# Minibinder substitutions against a Planctomycetota phosphohistidine phosphatase

The binder covered a largely hydrophobic surface of a phosphohistidine phosphatase from Planctomycetota, made up of a strand and its neighbouring helices and loops. All structures and effects described here were computed by a prediction model rather than measured, and real binding may differ.

Target sequence: MYLYLVRHGIAKSKQEDPEQHLTKTGLQEVRKVAEFIKSADLHVGSIWHSGKARAAQTAKVFSSVMEIEKGLIQRDGLAPNDPIKPVQKEIDRFPKNLMIVGHLPFLSKLASKLLTDDESTEVISFPNSGVVCLECVSAGAWKLAWMINPQLLA

Starting 90-residue minibinder: MTDSENLRLKTRVMILALSLDGMQGLIEKLERMIAEVRAAGPSPANRAKVAELQRIIATNEADKVDKRAHYDEVKPLYDADEAERRRRGL

Modelled complex:
Amino acid sequence: MYLYLVRHGIAKSKQEDPEQHLTKTGLQEVRKVAEFIKSADLHVGSIWHSGKARAAQTAKVFSSVMEIEKGLIQRDGLAPNDPIKPVQKEIDRFPKNLMIVGHLPFLSKLASKLLTDDESTEVISFPNSGVVCLECVSAGAWKLAWMINPQLLA
Amino acid sequence: MTDSENLRLKTRVMILALSLDGMQGLIEKLERMIAEVRAAGPSPANRAKVAELQRIIATNEADKVDKRAHYDEVKPLYDADEAERRRRGL
Repeated sequence: MYLYLVRHGIAKSKQEDPEQHLTKTGLQEVRKVAEFIKSADLHVGSIWHSGKARAAQTAKVFSSVMEIEKGLIQRDGLAPNDPIKPVQKEIDRFPKNLMIVGHLPFLSKLASKLLTDDESTEVISFPNSGVVCLECVSAGAWKLAWMINPQLLA
Repeated sequence: MTDSENLRLKTRVMILALSLDGMQGLIEKLERMIAEVRAAGPSPANRAKVAELQRIIATNEADKVDKRAHYDEVKPLYDADEAERRRRGL
């Protein structure tokens, strides 16, 4: 099983936009990463996002370049400061590849918990529009498969 | 190669390189965690924790070896296509 952890693109401040939609630059970076990922031919059962505008917009772009069986799903429990354990249990039961589009610190804690069993360490860097691919090789065992970030795109 | 093929090959080379780098950093972190657990003393719980971390490291070391083998296989192909592109002025 592959888990693709994606941090939303650069978003407007709450003062500029109460709903914090992606900036123009943020959307451009998300599109660049998605087009790069297209060459990797990813298949997922679903893309989950937090429902915040910035995450939903990012997820929609990735959905346009990937094969998705069950589509784009808004999920509770993916907000920046939500506890990771409920989502970790759902990931453990999910029978297909999964993409989660979310926020820091949630994604960093989840990745660190999966990779080191210690959510307090930040072993994975998540720039805006960054993608970290984790693989579940056996029950409770996760590894870093690869990472992509906008800095690698021309 | 075509431009599309070159881009896909470049993508694979880059993904493999990033994966190797990420794996190295993660392994070093896990080794430090093992050292910390051992320093806390030789209890059954600490021995079990060290063994668990060692299994995780071993899996990541094996995966690094596999990814390096793939990298070594595709990197020359990408380098050769890049050299040909330079001869043709691309």

Binder helix 1 supplied most of the starting interface. Its R8 and T11 met target S39 and F36, while M14, I15, L18 and S19 covered target A145 to I148 and L152. Further along, binder L26, K29 and M33 reached target L115, T116, T121 and V123. Helix 2 added salt bridges from K49 to target D117 and from D63 to target K143.

Each variant was made from, and compared with, the best design so far, called the reference. Residues belong to the binder unless marked as the target's.

## Variant 1

The predicted change in binding for I to P at position 15 and I to V at position 56 was negligible, so the starting design remained the reference. I15 had rested against target W146 and I148, whereas P15 met target F36 and W146. V56 brushed target L115, and the K49 salt bridge disappeared. Proline usually strains a helix, but new contacts from T11 to target A40 and L26 to target V123 may have compensated.

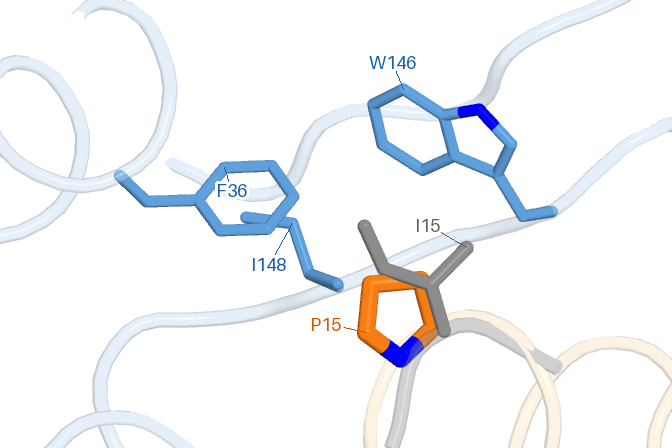
I to P at position 15, with the old side chain in gray, the new one in orange, and target F36, W146 and I148 in blue. Only one of the repeated predictions is pictured each time, with dashes for its possible hydrogen bonds; a bond that most other predictions lack is treated as absent in the text.

## Variant 2

Relative to the reference, G to S at position 22 and L to E at position 30 made the predicted interaction weaker. G22 had grazed target L144, and L30 had grazed target L115 and T116. The variant could not be placed reliably, perhaps because both substitutions brought polar groups near target leucines. Neither was kept.

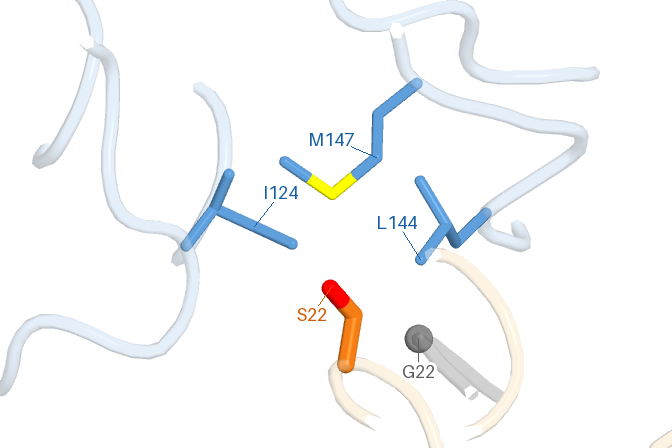
G to S at position 22, with target I124, L144 and M147.

## Variant 3

Carrying M to E at position 14, L to H at position 30 and K to A at position 49, the design was predicted to be a weaker binder and was dropped. Its position on the target was uncertain. Glutamate put a charge where M14 had met target L152, histidine added polarity near target L115, and alanine could not pair with target D117. Any of these could have contributed.

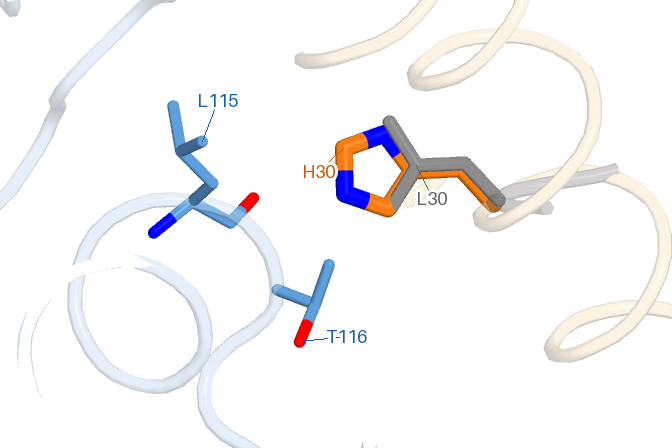
L to H at position 30, overlaid on the reference pose beside target L115 and T116.

## Variant 4

Once L to E at position 30, K to P at position 49 and D to Q at position 63 were introduced, the modelled interaction weakened, and the reference stood. No dependable arrangement emerged. The charges that had paired with target D117 and K143 were gone, proline risked distorting helix 2, and glutamate again replaced the leucine near target L115.

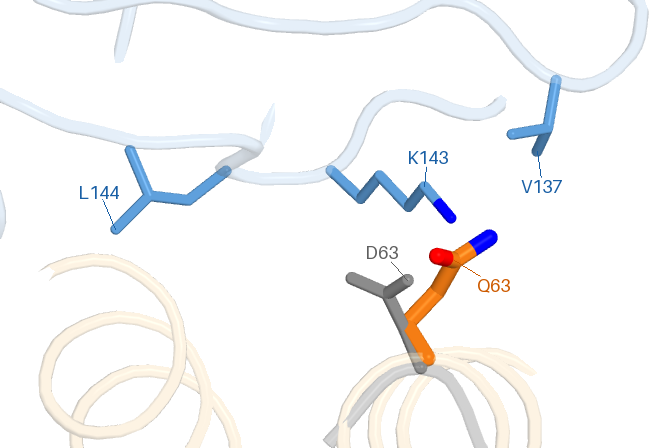
D to Q at position 63, overlaid on the reference pose beside target V137, K143 and L144.

## Variant 5

After M to Y at position 14, L to R at position 18, L to H at position 30 and D to H at position 63, the predicted affinity was lower. The variant had no clear placement and was discarded. L18 had lain against target M147 and L152, a nonpolar patch that probably suited arginine poorly, although the other substitutions also altered contacting residues.

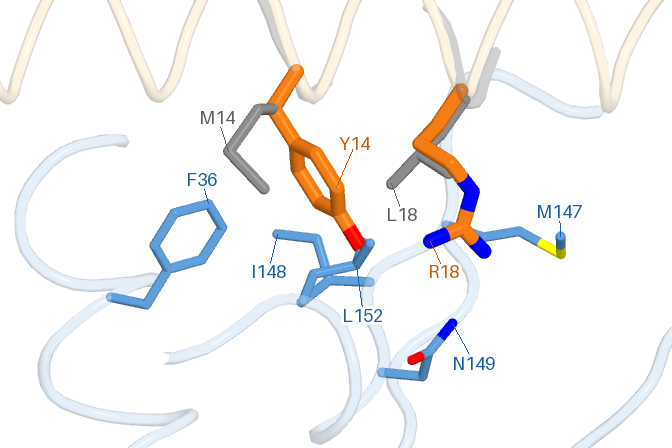
L to R at position 18 and M to Y at position 14, overlaid on the reference pose near target F36, M147 and L152.

## Variant 6

The computed effect of M to I at position 14, L to I at position 18, L to V at position 26 and K to M at position 29 was a decrease in binding, and none was retained. The original residues had spanned target L152, M147, L115, T121 and V123, but the new contacts could not be established. All the replacements were hydrophobic, which suggested that shape mattered too, since isoleucine and valine branch close to the backbone.

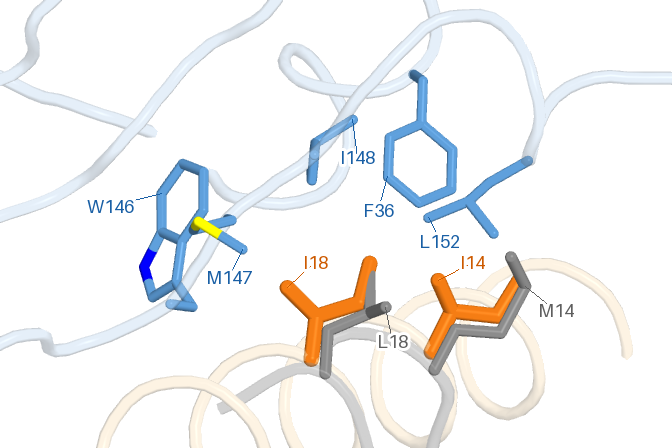
L to I at position 18 and M to I at position 14, overlaid on the reference pose near target F36, M147 and L152.

## Variant 7

Compared with the reference, L to F at position 18, K to S at position 29, N to D at position 60 and K to M at position 67 made the predicted interaction neither stronger nor weaker, and were not adopted. The binder shifted, and the larger F18 left target M147 for target I148 and L153 while keeping target L152. S29 only skimmed target V123, and S19 lost its hydrogen bond to the backbone of target A145. Gains and losses may have cancelled.

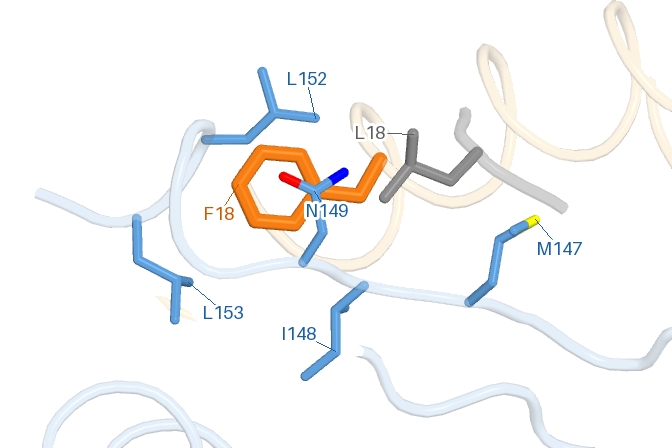
L to F at position 18, with target M147, I148, L152 and L153.

## Variant 8

With L to S at position 26, L to M at position 30 and I to T at position 56, the design was expected to bind more weakly and was set aside. Its docking was unresolved. L26 had leaned on target L115, a hydrophobic contact that small, polar serine was unlikely to replace.

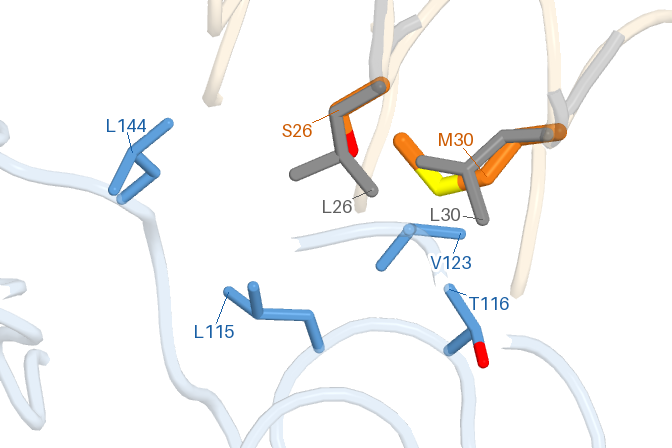
L to S at position 26 and L to M at position 30, overlaid on the reference pose near target L115, T116 and V123.

## Variant 9

When S to V at position 19, L to M at position 26 and K to M at position 67 were introduced, the computed interaction weakened, leaving the reference in place. No trustworthy complex resulted. S19 had sat against target W146 and hydrogen-bonded to the backbone of target A145, so branched valine may have been too bulky this close to the strand. M26 could also have fitted less well than leucine.

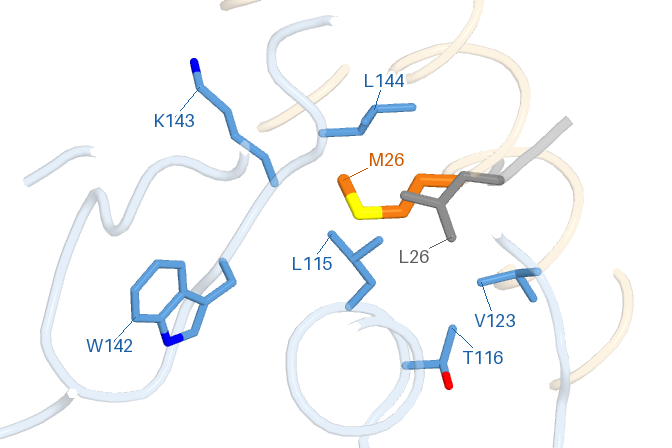
L to M at position 26, overlaid on the reference pose near target L115, V123 and L144.

## Variant 10

Following R to M at position 8, T to I at position 11 and L to Q at position 26, the expected affinity was lower, and the variant was dropped. R8 and T11 had touched target S39 and F36, and L26 had touched target L115. A polar amide at position 26 was a plausible liability, but there was no reliable structure to show the cause.

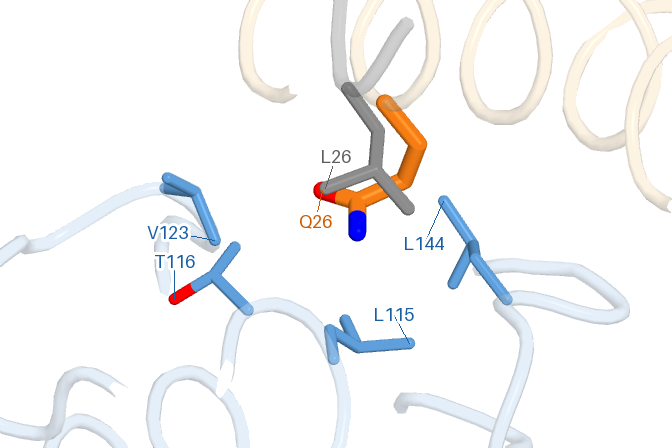
L to Q at position 26, overlaid on the reference pose near target L115, V123 and L144.

## Variant 11

Bearing R to Y at position 8, I to V at position 15, L to A at position 26 and L to N at position 30, the design was a weaker predicted binder and was not kept. Its placement was doubtful. The substitutions at 15, 26 and 30 removed nonpolar bulk that had faced target W146, I148 and L115, probably leaving that surface less well covered.

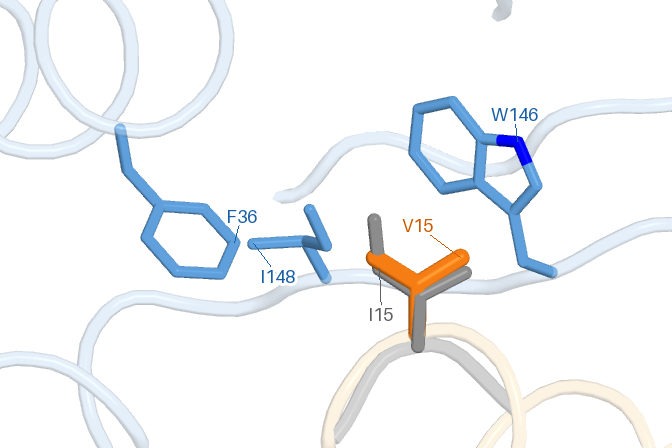
I to V at position 15, overlaid on the reference pose beside target F36, W146 and I148.

## Variant 12

For R to L at position 8, G to R at position 22 and I to M at position 56, the predicted change in binding was a decrease, so the reference held. The variant found no convincing position. G22 had lain close to target L144, where there may have been little room for a long, charged side chain.

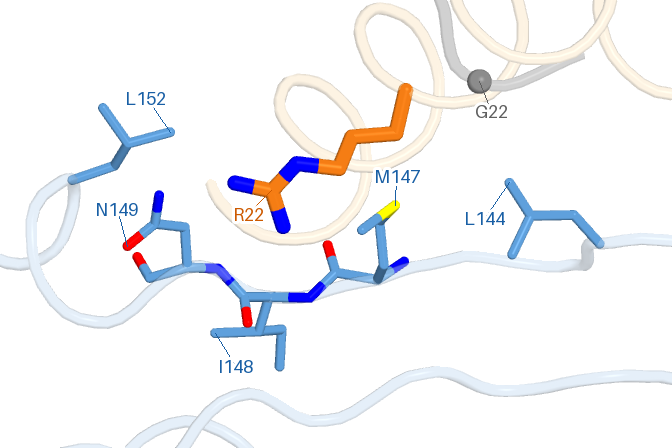
G to R at position 22, with target L144, M147 and I148.

## Variant 13

Relative to the reference, G to A at position 22, M to L at position 23 and D to S at position 63 made the predicted interaction far stronger, and this variant became the reference. G22 and M23 had only grazed target L144. In a shifted pose, A22 nestled among target L144, W146 and M147, and L23 pressed against target L144. L7 and T11 also gained contact with target S39. Closer hydrophobic packing on the strand apparently outweighed the lost salt bridge to target K143, though no substitution was tested alone.

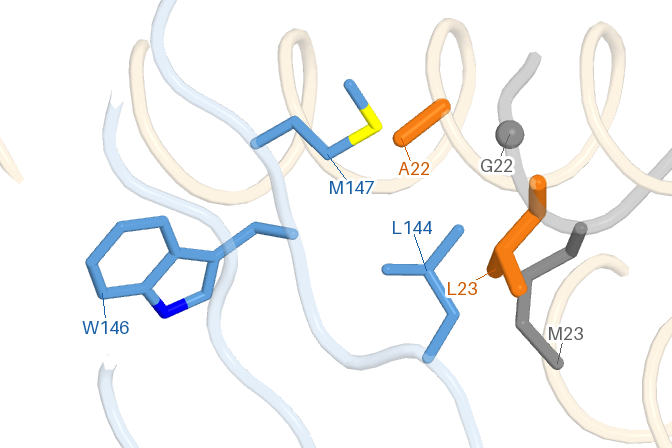
G to A at position 22 and M to L at position 23, with target L144, W146 and M147.

## Variant 14

Carrying L to A at position 23, L to V at position 30 and I to E at position 56, the design was predicted to be a far weaker binder and was rejected. It could no longer be positioned with confidence. In the reference, L23 had covered target L144 and I56 had met target T116. Shortening the first and charging the second probably undermined that packing.

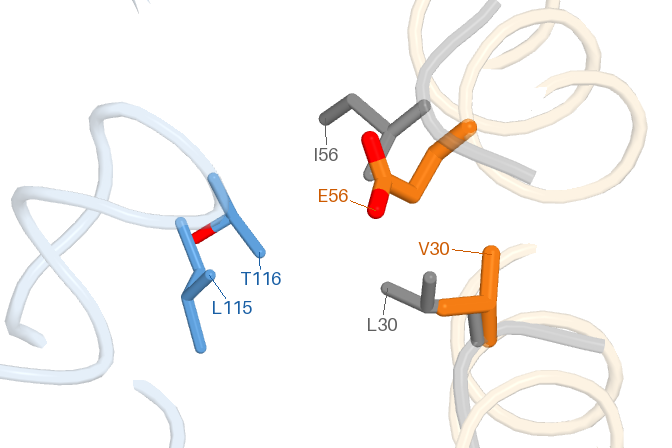
I to E at position 56 and L to V at position 30, overlaid on the reference pose beside target L115 and T116.

## Variant 15

Once S to A at position 19 and D to E at position 66 were introduced, the modelled interaction strengthened, and both were carried forward. Position 19 traded its hydrogen bond to the backbone of target A145 for contact with target W146, whose ring plausibly suited a small, helix-favouring alanine. The longer E66 just reached target K143 and may have added some charge attraction.

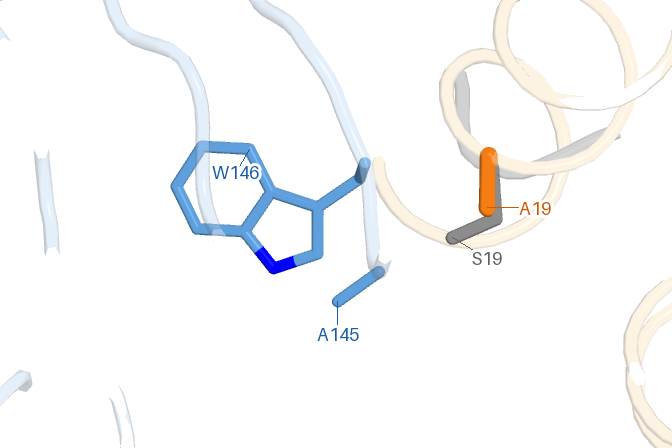
S to A at position 19, with target A145 and W146.

## Variant 16

After L to F at position 18, A to G at position 22, V to A at position 37 and E to H at position 52, the predicted affinity was higher, making this the reference. F18 kept the leucine's contacts with target F36 and L152 and added target I148 and L153. H52 hydrogen-bonded to the backbone of target T116, which E52 had only brushed, and T59 came against target K143. These gains seemingly outweighed the looser contact of G22 with the strand. Position 37 stayed off the interface.

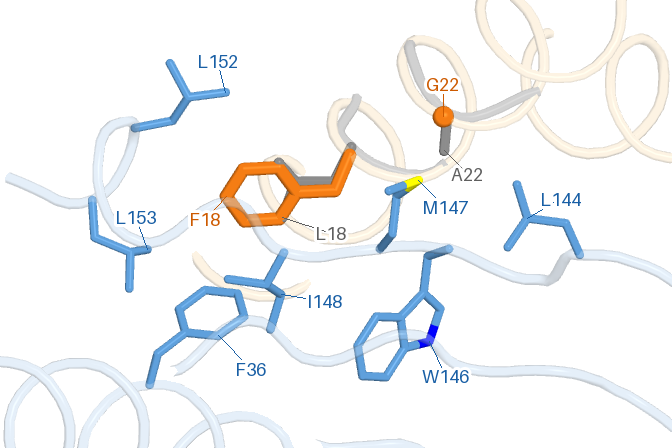
L to F at position 18 and A to G at position 22, with target F36, L144, I148, L152 and L153.

## Variant 17

The computed result of L to Y at position 7, R to N at position 8, M to L at position 14 and L to A at position 23 was a decrease in binding, and none was adopted. Y7 lost the leucine's contact with target S39, which N8 only skimmed, while L14 still met target F36. A23 scarcely reached target L144, again suggesting that this position needed a larger hydrophobic side chain.

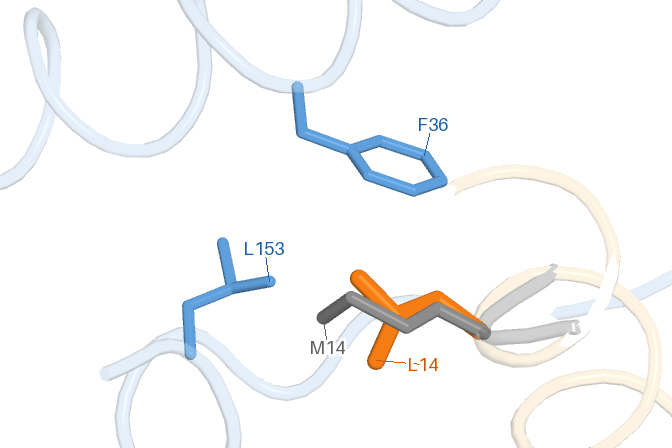
M to L at position 14, with target F36 and L153.

## Variant 18

Against the reference, A to V at position 19 and K to D at position 29 made the predicted interaction far weaker, and both were discarded. V19 kept target W146 and added target L144, and D29 still met target V123, so local contacts did not explain the loss. However, the binder shifted, and L7 and T11 lost their hold on target S39, including the T11 hydrogen bond. Valine's extra bulk may have displaced helix 1, although the charge reversal at position 29 could also have mattered.

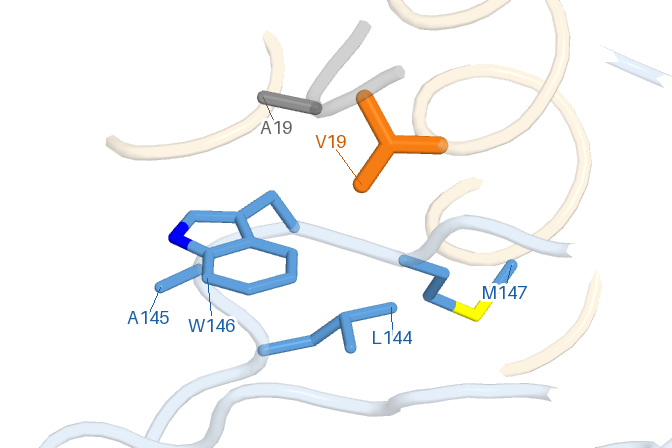
A to V at position 19, with target L144, A145, W146 and M147.

## The resulting design

Variant 16 was the best overall, with a confidently modelled interface and far stronger predicted binding than the start. It carried F18, A19, L23, A37, H52, S63 and E66, with position 22 back at glycine.

Final sequence: MTDSENLRLKTRVMILAFALDGLQGLIEKLERMIAEARAAGPSPANRAKVAHLQRIIATNEASKVEKRAHYDEVKPLYDADEAERRRRGL

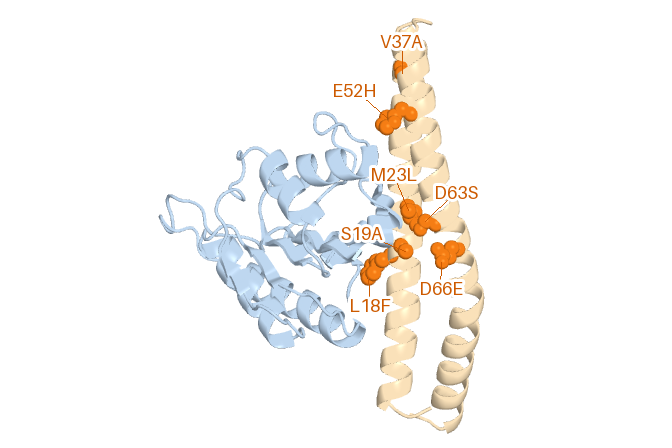
The whole final complex, with the target in pale blue, the binder in pale orange and side chains that differ from the start as orange spheres.

## What the predictions favoured

Because substitutions always came in groups, preferences at single positions were inferences. The predictions favoured a hydrophobic face on helix 1, with M14 and I15 at target F36, an aromatic F18 among target F36, I148, L152 and L153, and leucines at 23 and 26 over target L144. Small residues suited the positions nearest the strand: alanine at 19, and glycine or alanine at 22.

Around this core, L7 met target S39, K29 and M33 met target V123, and I56 met target T116. T11 hydrogen-bonded to target S39, and H52 and N60 to the backbones of target T116 and L144, while the starting salt bridges appeared dispensable.

The predictions disfavoured variants with valine at 19, serine or arginine at 22, alanine at 23, a charge at 14, 18 or 56, or any of the replacements tried for L26 and L30.